The target was a bacterial CENP-V/GFA domain-containing protein, and the sequence used may represent one domain of it.

Target sequence: MSRTLSSPQHAACECGACRFEVGAAPAARFICHCKICQVFTGRPFSDVTIVRAKSVSTKSDENIAFKKYRLPPNIRRGLCKRCGKPAIELGGFGPLRIAFIPTPNFAQTELLPSVALHMFYDRRCADATDTLPKYSGYLPSQLAFSRLLMEIL

Its binding site combined the largely nonpolar face of a helix with neighbouring strands, loops and a basic patch. The starting design was an 81-residue minibinder.

Starting sequence: MKPKTKTERKLYRLYLYLKEELAKASKDDSTPRNDESLFETLKGFFDYAEAQGPGAEGKMIAALSIIFGVSAEKIEKVLNQ

The predicted pose of the binder on its target:
């Protein structure tokens, strides 16, 4: 059952120094098993919720340190300056900018979309127990991800 | 492929551009393998974007810019000569 948001959802890094309000229903959610996501999160995979960047507001920009881990993809990955944990990632351009927020950073994860797919599953630390679509290798993963991006843009 | 239509020529130009850009990328688990399916992936994406209707090109450009790590302006220029 989908929900209509009557008020913003809240997200924060683990320590609370980076705080965000999300004013529109998040568009999609996925799990990435690639090595960069493992390094960035310090976890076996990233569980990420996608929102339009214009729906995200924050008063804590100064607490975020952005770094590009490599090109491609063209994404700036934000860590909290205080706790060193993931806060937010940003990609895209102009009015078509998107944000990737770690799903665990949301205060009410039950209001978020279900996971749509796994990417780079060939890099997984452990087998998943769900029956969701799982894409291995660069091109199958990027095709599936391209379709998700088209749906939210 | 021997492109005959305007759309096919756009796709082929984009394919050649992205193939060259990906060859410059650092090699890790997030970079493409050397295989022939890049064109088929891009064609599938083009067909998907066309099915979304008018206005989809800007969204496709944004997605490609994010995925391939290239500027949206360069992609737009390649598509439109």
């Amino acid at each position: 059952m989908s929900r209509t948001l009557s008020s913003p959802q809240h997200a924060a890094c683990e320590c609370g120094a980076c705080r965000f309000e999300v004013g529109a229903a998040p568009a999609a959610r996925f799990i990435c098993h690639c090595k960069i996501c493992q390094v960035f999160t310090g976890r076996p995979f990233s569980d990420v919720t996608i929102v339009r960047a214009k729906s995200v507001s924050t008063k804590s920009d100064e607490n975020i340190a952005f770094k590009k881990y490599r090109l491609p993809p063209n994404i700036r990955r934000g860590l909290c300056k205080r706790c060193g944990k993931p806060a937010i990632e940003l990609g895209g351009f102009g009015p078509l900018r998107i944000a990737f927020i770690p799903t665990p950073n949301f205060a009410q994860t039950e209001l978020l979309p279900s996971v749509a797919l796994h990417m780079f599953y060939d890099r997984r630390c452990a087998d998943a127990t769900d029956t969701l679509p799982k894409y291995s290798g660069y091109l199958p993963s990027q095709l599936a991800f391209s379709r998700l991006l088209m749906e939210i843009l | 492929m021997k492109p005959k239509t305007k759309t096919e020529r756009k796709l082929y130009r984009l394919y050649l551009y992205l193939k060259e850009e990906l060859a410059k990328a650092s090699k890790d688990d997030s970079t493409p393998r050397n295989d022939e399916s890049l064109f088929e992936t891009l064609k599938g994406f083009f067909d998907y974007a066309e099915a979304q209707g008018p206005g989809a090109e800007g969204k496709m450009i944004a997605a490609l810019s994010i995925i391939f790590g290239v500027s949206a302006e360069k992609i737009e220029k390649v598509l439109n000569q």

Binder helix 2 lay along target Leu143, Ser146, Arg147 and Met150, while helix 3 reached target Ile75, Phe93, Ile98 and Leu149. A binder loop placed Asp28 and Asp29 against target Arg70 and Arg123. All structures and effects on binding described here came from a structure prediction model, and none was measured in a laboratory.

## Round 1: D28E and I66S

Combining D28E in the binder loop with I66S in helix 3 gave a poorer predicted binder. Asp28 had touched target Arg70, and Ile66 had nestled among target Ile75, Gly91, Gly92 and Ile98. The variant could not be placed reliably. Small, polar serine probably suited that nonpolar recess poorly, although the replacements were not separated here.

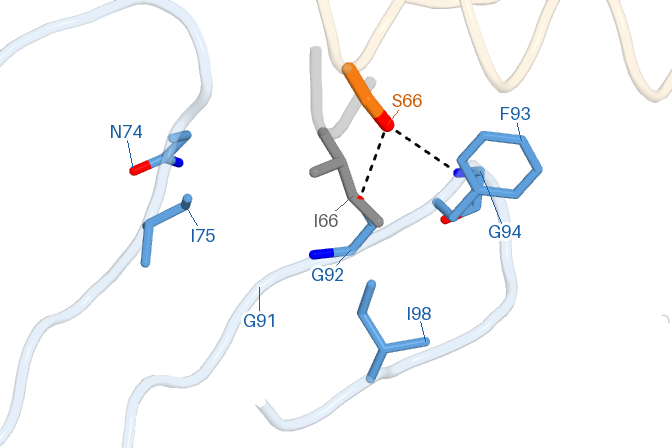
I66S is shown with the old side chain in gray, the new one in orange and target residues, including Ile75, Gly91 and Ile98, in blue. Only one of the repeated predictions is pictured each time, with dashes for its possible hydrogen bonds; a bond that most other predictions lack is treated as absent in the text.

## Round 2: S30E

The loop replacement S30E left predicted binding about the same and was not kept. Serine had only grazed the target near Arg70, and glutamate only grazed it near Lys35 and Arg123. The added charge formed no salt bridge.

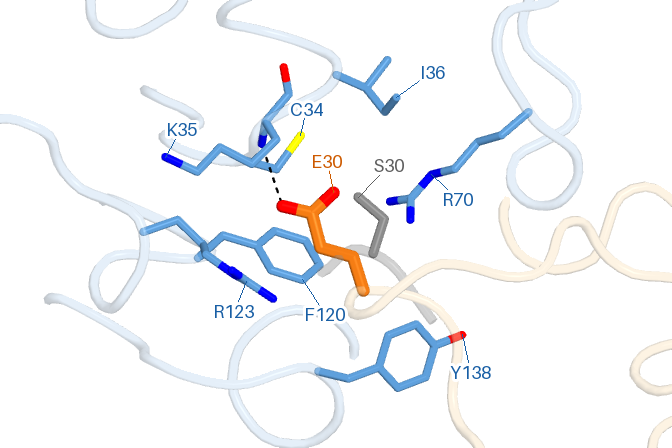
S30E is shown with target Lys35, Arg70, Phe120 and Arg123.

## Round 3: D29Y and Y48D

With D29Y and Y48D, the design was less likely to bind, by the model. Loop residue Asp29 had formed a salt bridge with target Arg123 and a hydrogen bond to the Lys35 backbone, while Tyr48 in helix 2 had rested on target Arg147 and Met150. No dependable binding arrangement emerged. Losing either the charge pair or the aromatic surface could have been responsible.

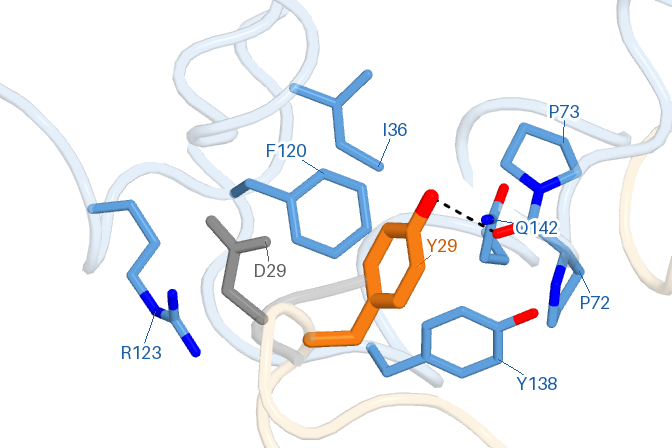
D29Y is shown with target Ile36, Phe120, Arg123 and Tyr138.

## Round 4: D28E and S30E

Pairing D28E with S30E made little difference to predicted binding, and neither was retained. Binder Glu28 met target Arg70 as aspartate had, while Glu30 stayed at the fringe. This tolerance pointed to I66S as the likelier liability in round 1.

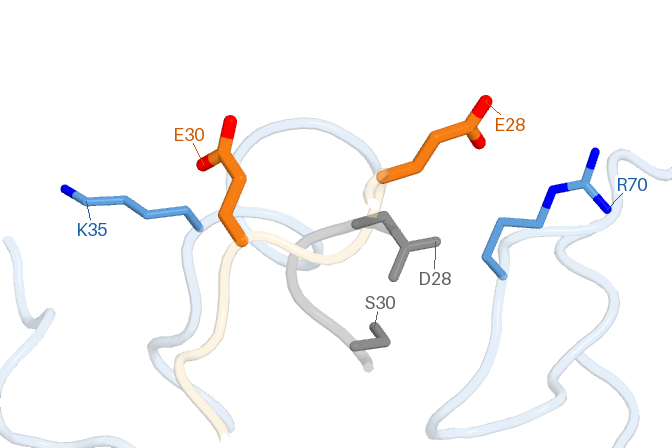
S30E and D28E are shown with target Lys35 and Arg70, with the old binder laid onto the new pose.

## Round 5: T31I

T31I was predicted to bind about as tightly as the start and was not adopted. Isoleucine in this loop position leaned on target Arg70, which threonine had scarcely reached, but the extra contact brought no evident benefit.

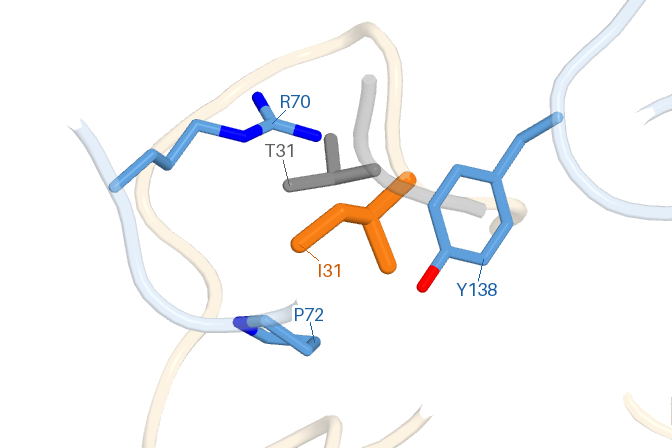
T31I is shown with target Arg70, Pro72 and Tyr138.

## Round 6: I66T

I66T was predicted to destabilize the complex. Binder Ile66 had combined nonpolar contacts with a backbone hydrogen bond to target Asn74, whereas the threonine variant had no reliable placement. Threonine is branched like isoleucine but smaller and polar, so this result, like that with serine, suggested a need for hydrophobic bulk.

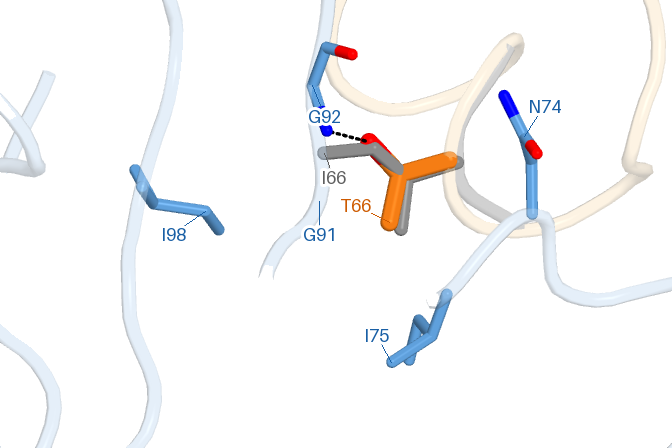
I66T is shown with target Asn74, Ile75 and Ile98.

## Round 7: I67V

I67V in helix 3 was predicted to stabilize the complex, giving the best design so far. Valine kept the contacts with target Gln142 and Ser146 and added Phe145. Elsewhere, binder Leu22 reached target Tyr138, and binder Tyr48 hydrogen-bonded to target Glu151. The shorter side chain may have let the surfaces settle differently.

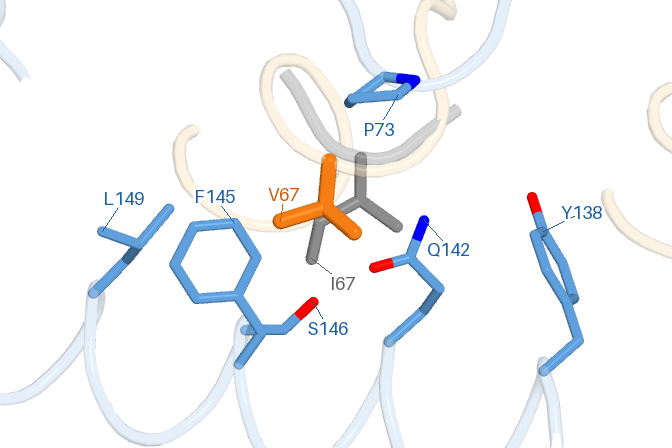
I67V is shown with target Gln142, Phe145 and Ser146.

## Round 8: L22K and Y48E

The variant carrying L22K and Y48E was predicted to bind more weakly. In helix 1, Lys22 lost leucine's contact with target Tyr138. Binder Glu48 touched target Met150 instead of Arg147 and Glu151, and the binder shifted. Each replacement put a charge where an uncharged side chain had met the target, so either could have contributed.

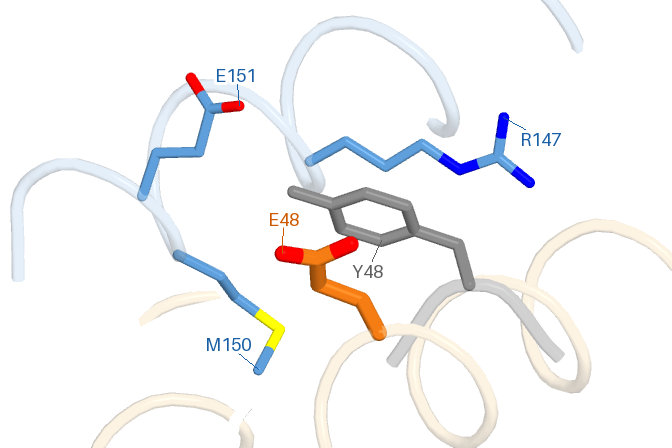
Y48E is shown with target Arg147, Met150 and Glu151.

## Round 9: T41Y and F45M

Together, T41Y and F45M in helix 2 gave a far better predicted binder, and both were carried forward. Binder Tyr41 kept threonine's contacts with target Leu139 and Leu143, extended to Gln142 and hydrogen-bonded to Ser146. Binder Met45 covered target Leu143, Ser146 and Met150 but gave up Arg147. The binder repositioned, bringing its Glu40 against target Leu139. The ring plausibly filled space that threonine left open, with flexible methionine accommodating it one turn away.

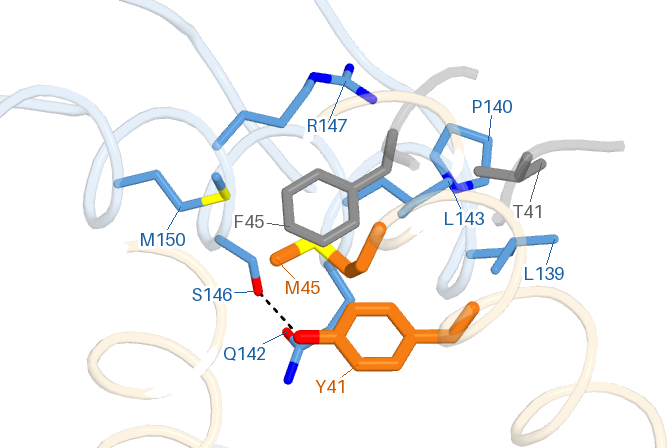
F45M and T41Y are shown with target Leu139, Gln142, Leu143, Ser146 and Met150.

## Round 10: Y48E

Y48E alone made binding less likely, by the model. Glutamate touched target Arg147 and Met150 just as tyrosine had, so the contacts did not explain the decline. An aromatic ring may cover these long side chains better than a carboxylate does.

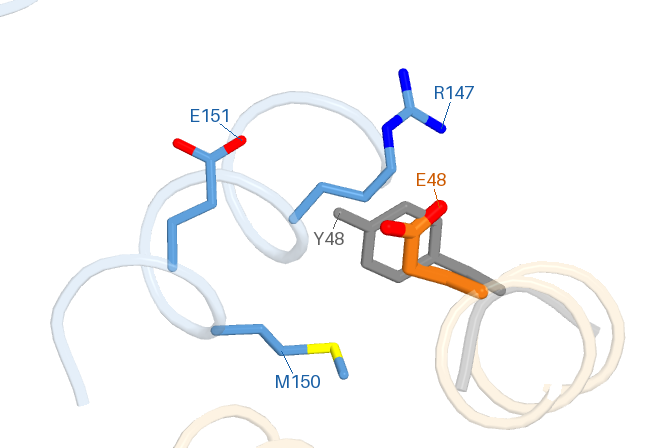
Y48E is shown beside target Arg147, Met150 and Glu151.

## Round 11: Y41S and M45I

Y41S with M45I was predicted to destabilize the complex severely. Both binder positions retained only target Leu143, the hydrogen bond to target Ser146 disappeared, and the binder moved. These side chains apparently lacked the reach to cover the target helix, though their separate effects were unresolved.

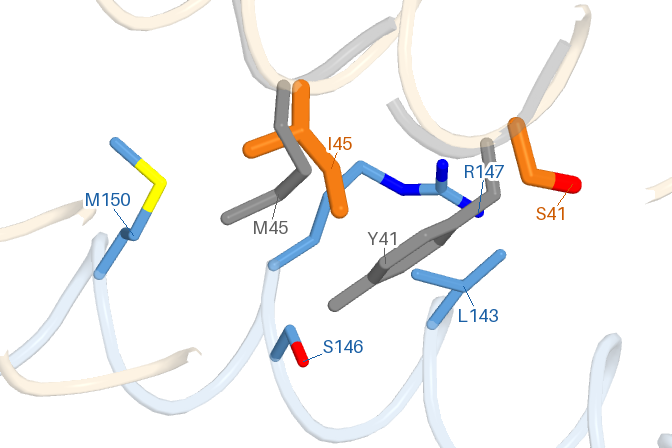
Y41S and M45I are shown with target Leu143, Ser146 and Met150, with the old binder laid onto the new pose.

## Round 12: Y41F

Y41F was predicted to bind more weakly than the best design so far. Phenylalanine preserved the contacts with target Leu139, Gln142, Leu143 and Ser146 but could not hydrogen-bond to Ser146. The tyrosine hydroxyl therefore appeared useful in this design.

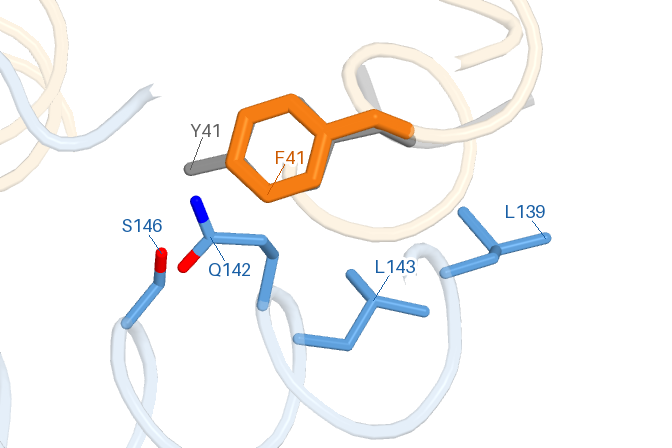
Y41F is shown with target Leu139, Gln142, Leu143 and Ser146.

## Round 13: Y41D

Y41D produced a far poorer predicted binder. Aspartate touched only target Leu143, and as the binder shifted, its Glu40 left target Leu139 and its Tyr48 left target Arg147. A short, charged side chain was probably costly to bury against this leucine-rich surface.

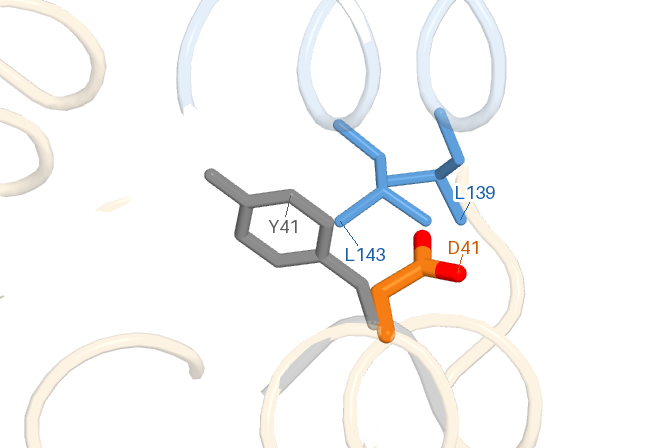
Y41D is shown with target Leu139 and Leu143, with the old binder laid onto the new pose.

## Round 14: Y41L

Y41L was predicted to destabilize the complex. Leucine still met target Leu139, Gln142 and Leu143 but fell short of Ser146. The penalty was smaller than with aspartate, suggesting that nonpolar bulk supplied part of what tyrosine offered.

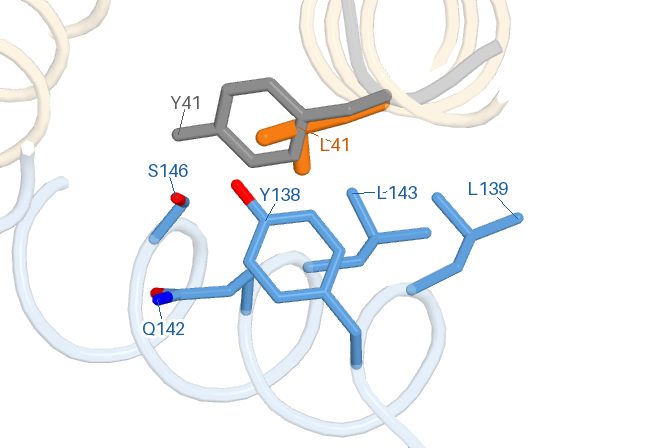
Y41L is shown with target Leu139, Gln142, Leu143 and Ser146.

## Round 15: S71N

S71N left the modelled likelihood of binding essentially unchanged and was not kept. In the loop after binder helix 3, serine and asparagine alike merely brushed target Phe93.

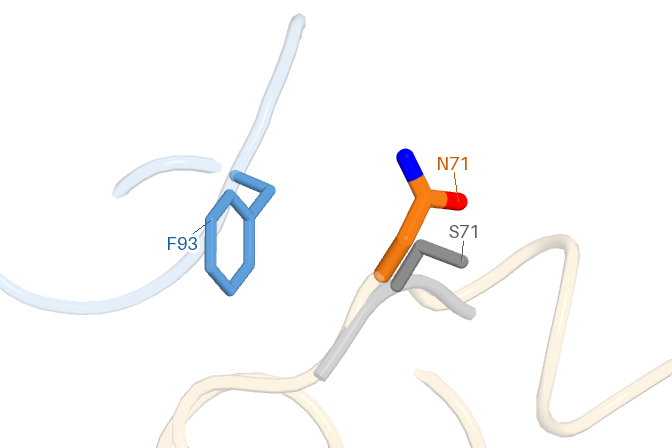
S71N is shown with target Phe93.

## Round 16: E40S and V67D

With E40S and V67D, the design was predicted to bind far more weakly. Ser40 in helix 2 lost glutamate's contact with target Leu139. Binder Asp67 hydrogen-bonded to target Ser146 but surrendered valine's contacts with Pro72 and Phe145 and its backbone bond to Asn74. Burying a charge may have outweighed the new bond, although E40S could also have contributed.

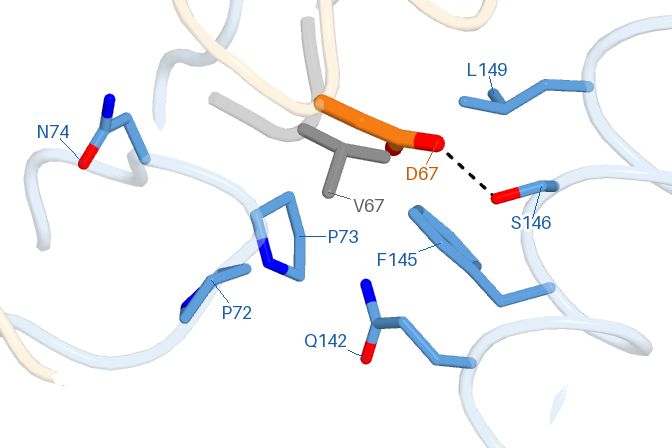
V67D is shown with target Pro72, Asn74, Phe145 and Ser146.

## Round 17: S37E and V67I

S37E with V67I was predicted to bind far more tightly and became the best design so far. In helix 2, Ser37 had hardly touched target Leu139, whereas Glu37 lay against Tyr138. The restored Ile67 met target Gln142, Phe145 and Leu149, with a backbone hydrogen bond to Asn74. Binder Ser26 also gained hydrogen bonding to the target Leu71 backbone. Since valine had been preferred in round 7, either Glu37 drove the gain or the altered helix 2 now suited isoleucine; no variant separated these possibilities.

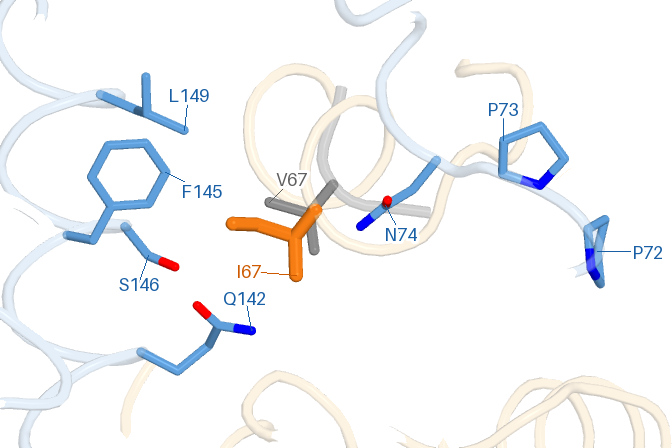
V67I is shown with target Asn74, Gln142, Phe145 and Leu149.

## Round 18: Y41I and I67A

Y41I with I67A was less likely to bind, by the model. Binder Ile41 held only target Leu143, while Ala67 stayed beside target Phe145 but lost Leu149. The binder shifted, and its Ser26 parted from target Leu71. New contacts from helix 1 apparently did not make up for the smaller side chains.

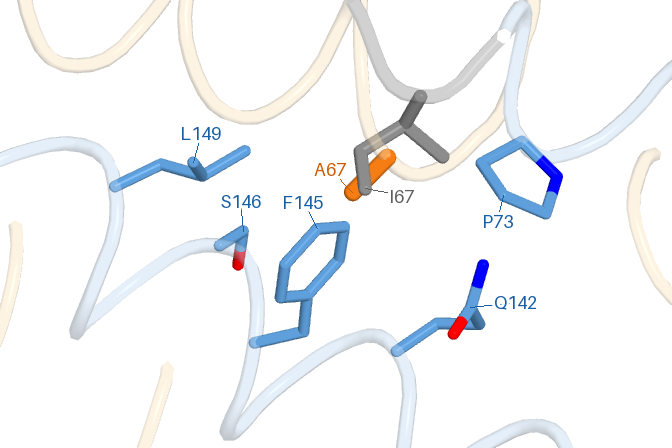
I67A is shown with target Gln142, Phe145, Ser146 and Leu149.

## Round 19: Y41F and G44P

Y41F with G44P was a comparable predicted binder and was not adopted. Phe41 again lacked the hydrogen bond to target Ser146, while Pro44 pressed against target Leu143, which glycine had only skimmed. Proline usually strains a helix, but its added contact may have offset the missing hydroxyl. The replacements made since round 12 could also have reduced the need for that bond.

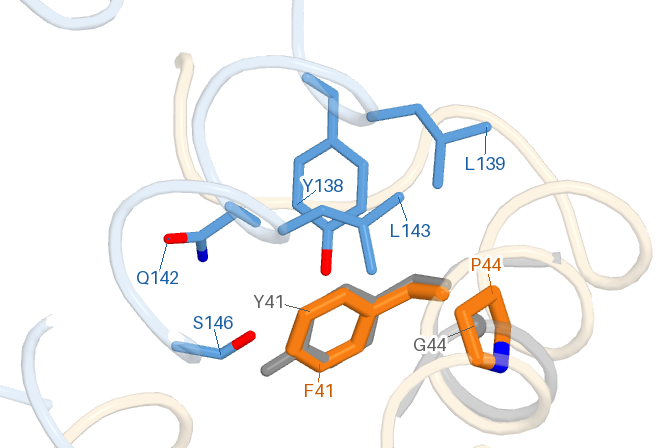
Y41F and G44P are shown with target Tyr138, Gln142, Leu143 and Ser146.

## The final design and the target's preferences

The best design overall came from round 17 and was a far better predicted binder than the start, with a confidently modelled interface. It carried S37E, T41Y and F45M, and position 67 had returned to isoleucine.

Final sequence: MKPKTKTERKLYRLYLYLKEELAKASKDDSTPRNDEELFEYLKGMFDYAEAQGPGAEGKMIAALSIIFGVSAEKIEKVLNQ

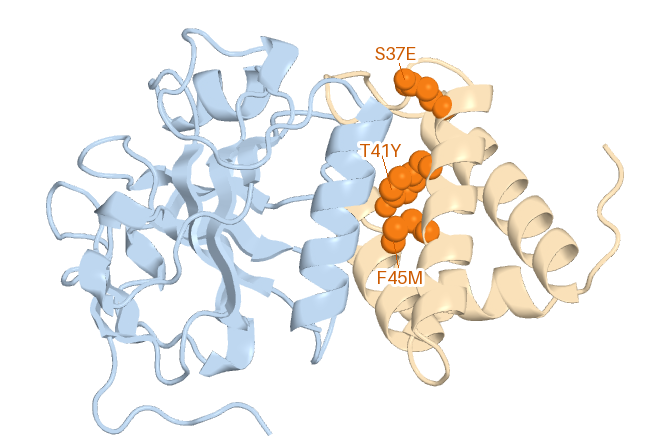
The whole final complex is shown with the target in pale blue, the binder in pale orange and side chains that differ from the start as orange spheres.

The predictions favored broad coverage of the target helix from Tyr138 to Met150. The clearest preference was for a large aromatic residue at binder position 41, ideally tyrosine, which could also hydrogen-bond to target Ser146. Binder Tyr48 was preferred to glutamate, while Met45 and Glu37 were supported only as parts of paired replacements. In binder helix 3, the model favored isoleucine at 66 and a branched hydrophobic residue, isoleucine or valine, at 67. The binder loop retained Asp28 and Asp29 opposite target Arg70 and Arg123, with glutamate tolerated at 28.

The predictions argued against small or charged residues at binder position 41, small polar ones at 66 and acidic ones at 48. Paired replacements also cast doubt on aspartate or alanine at 67 and on removing the acid at 29. The replacements tried at peripheral positions 30, 31 and 71 offered no predicted gain.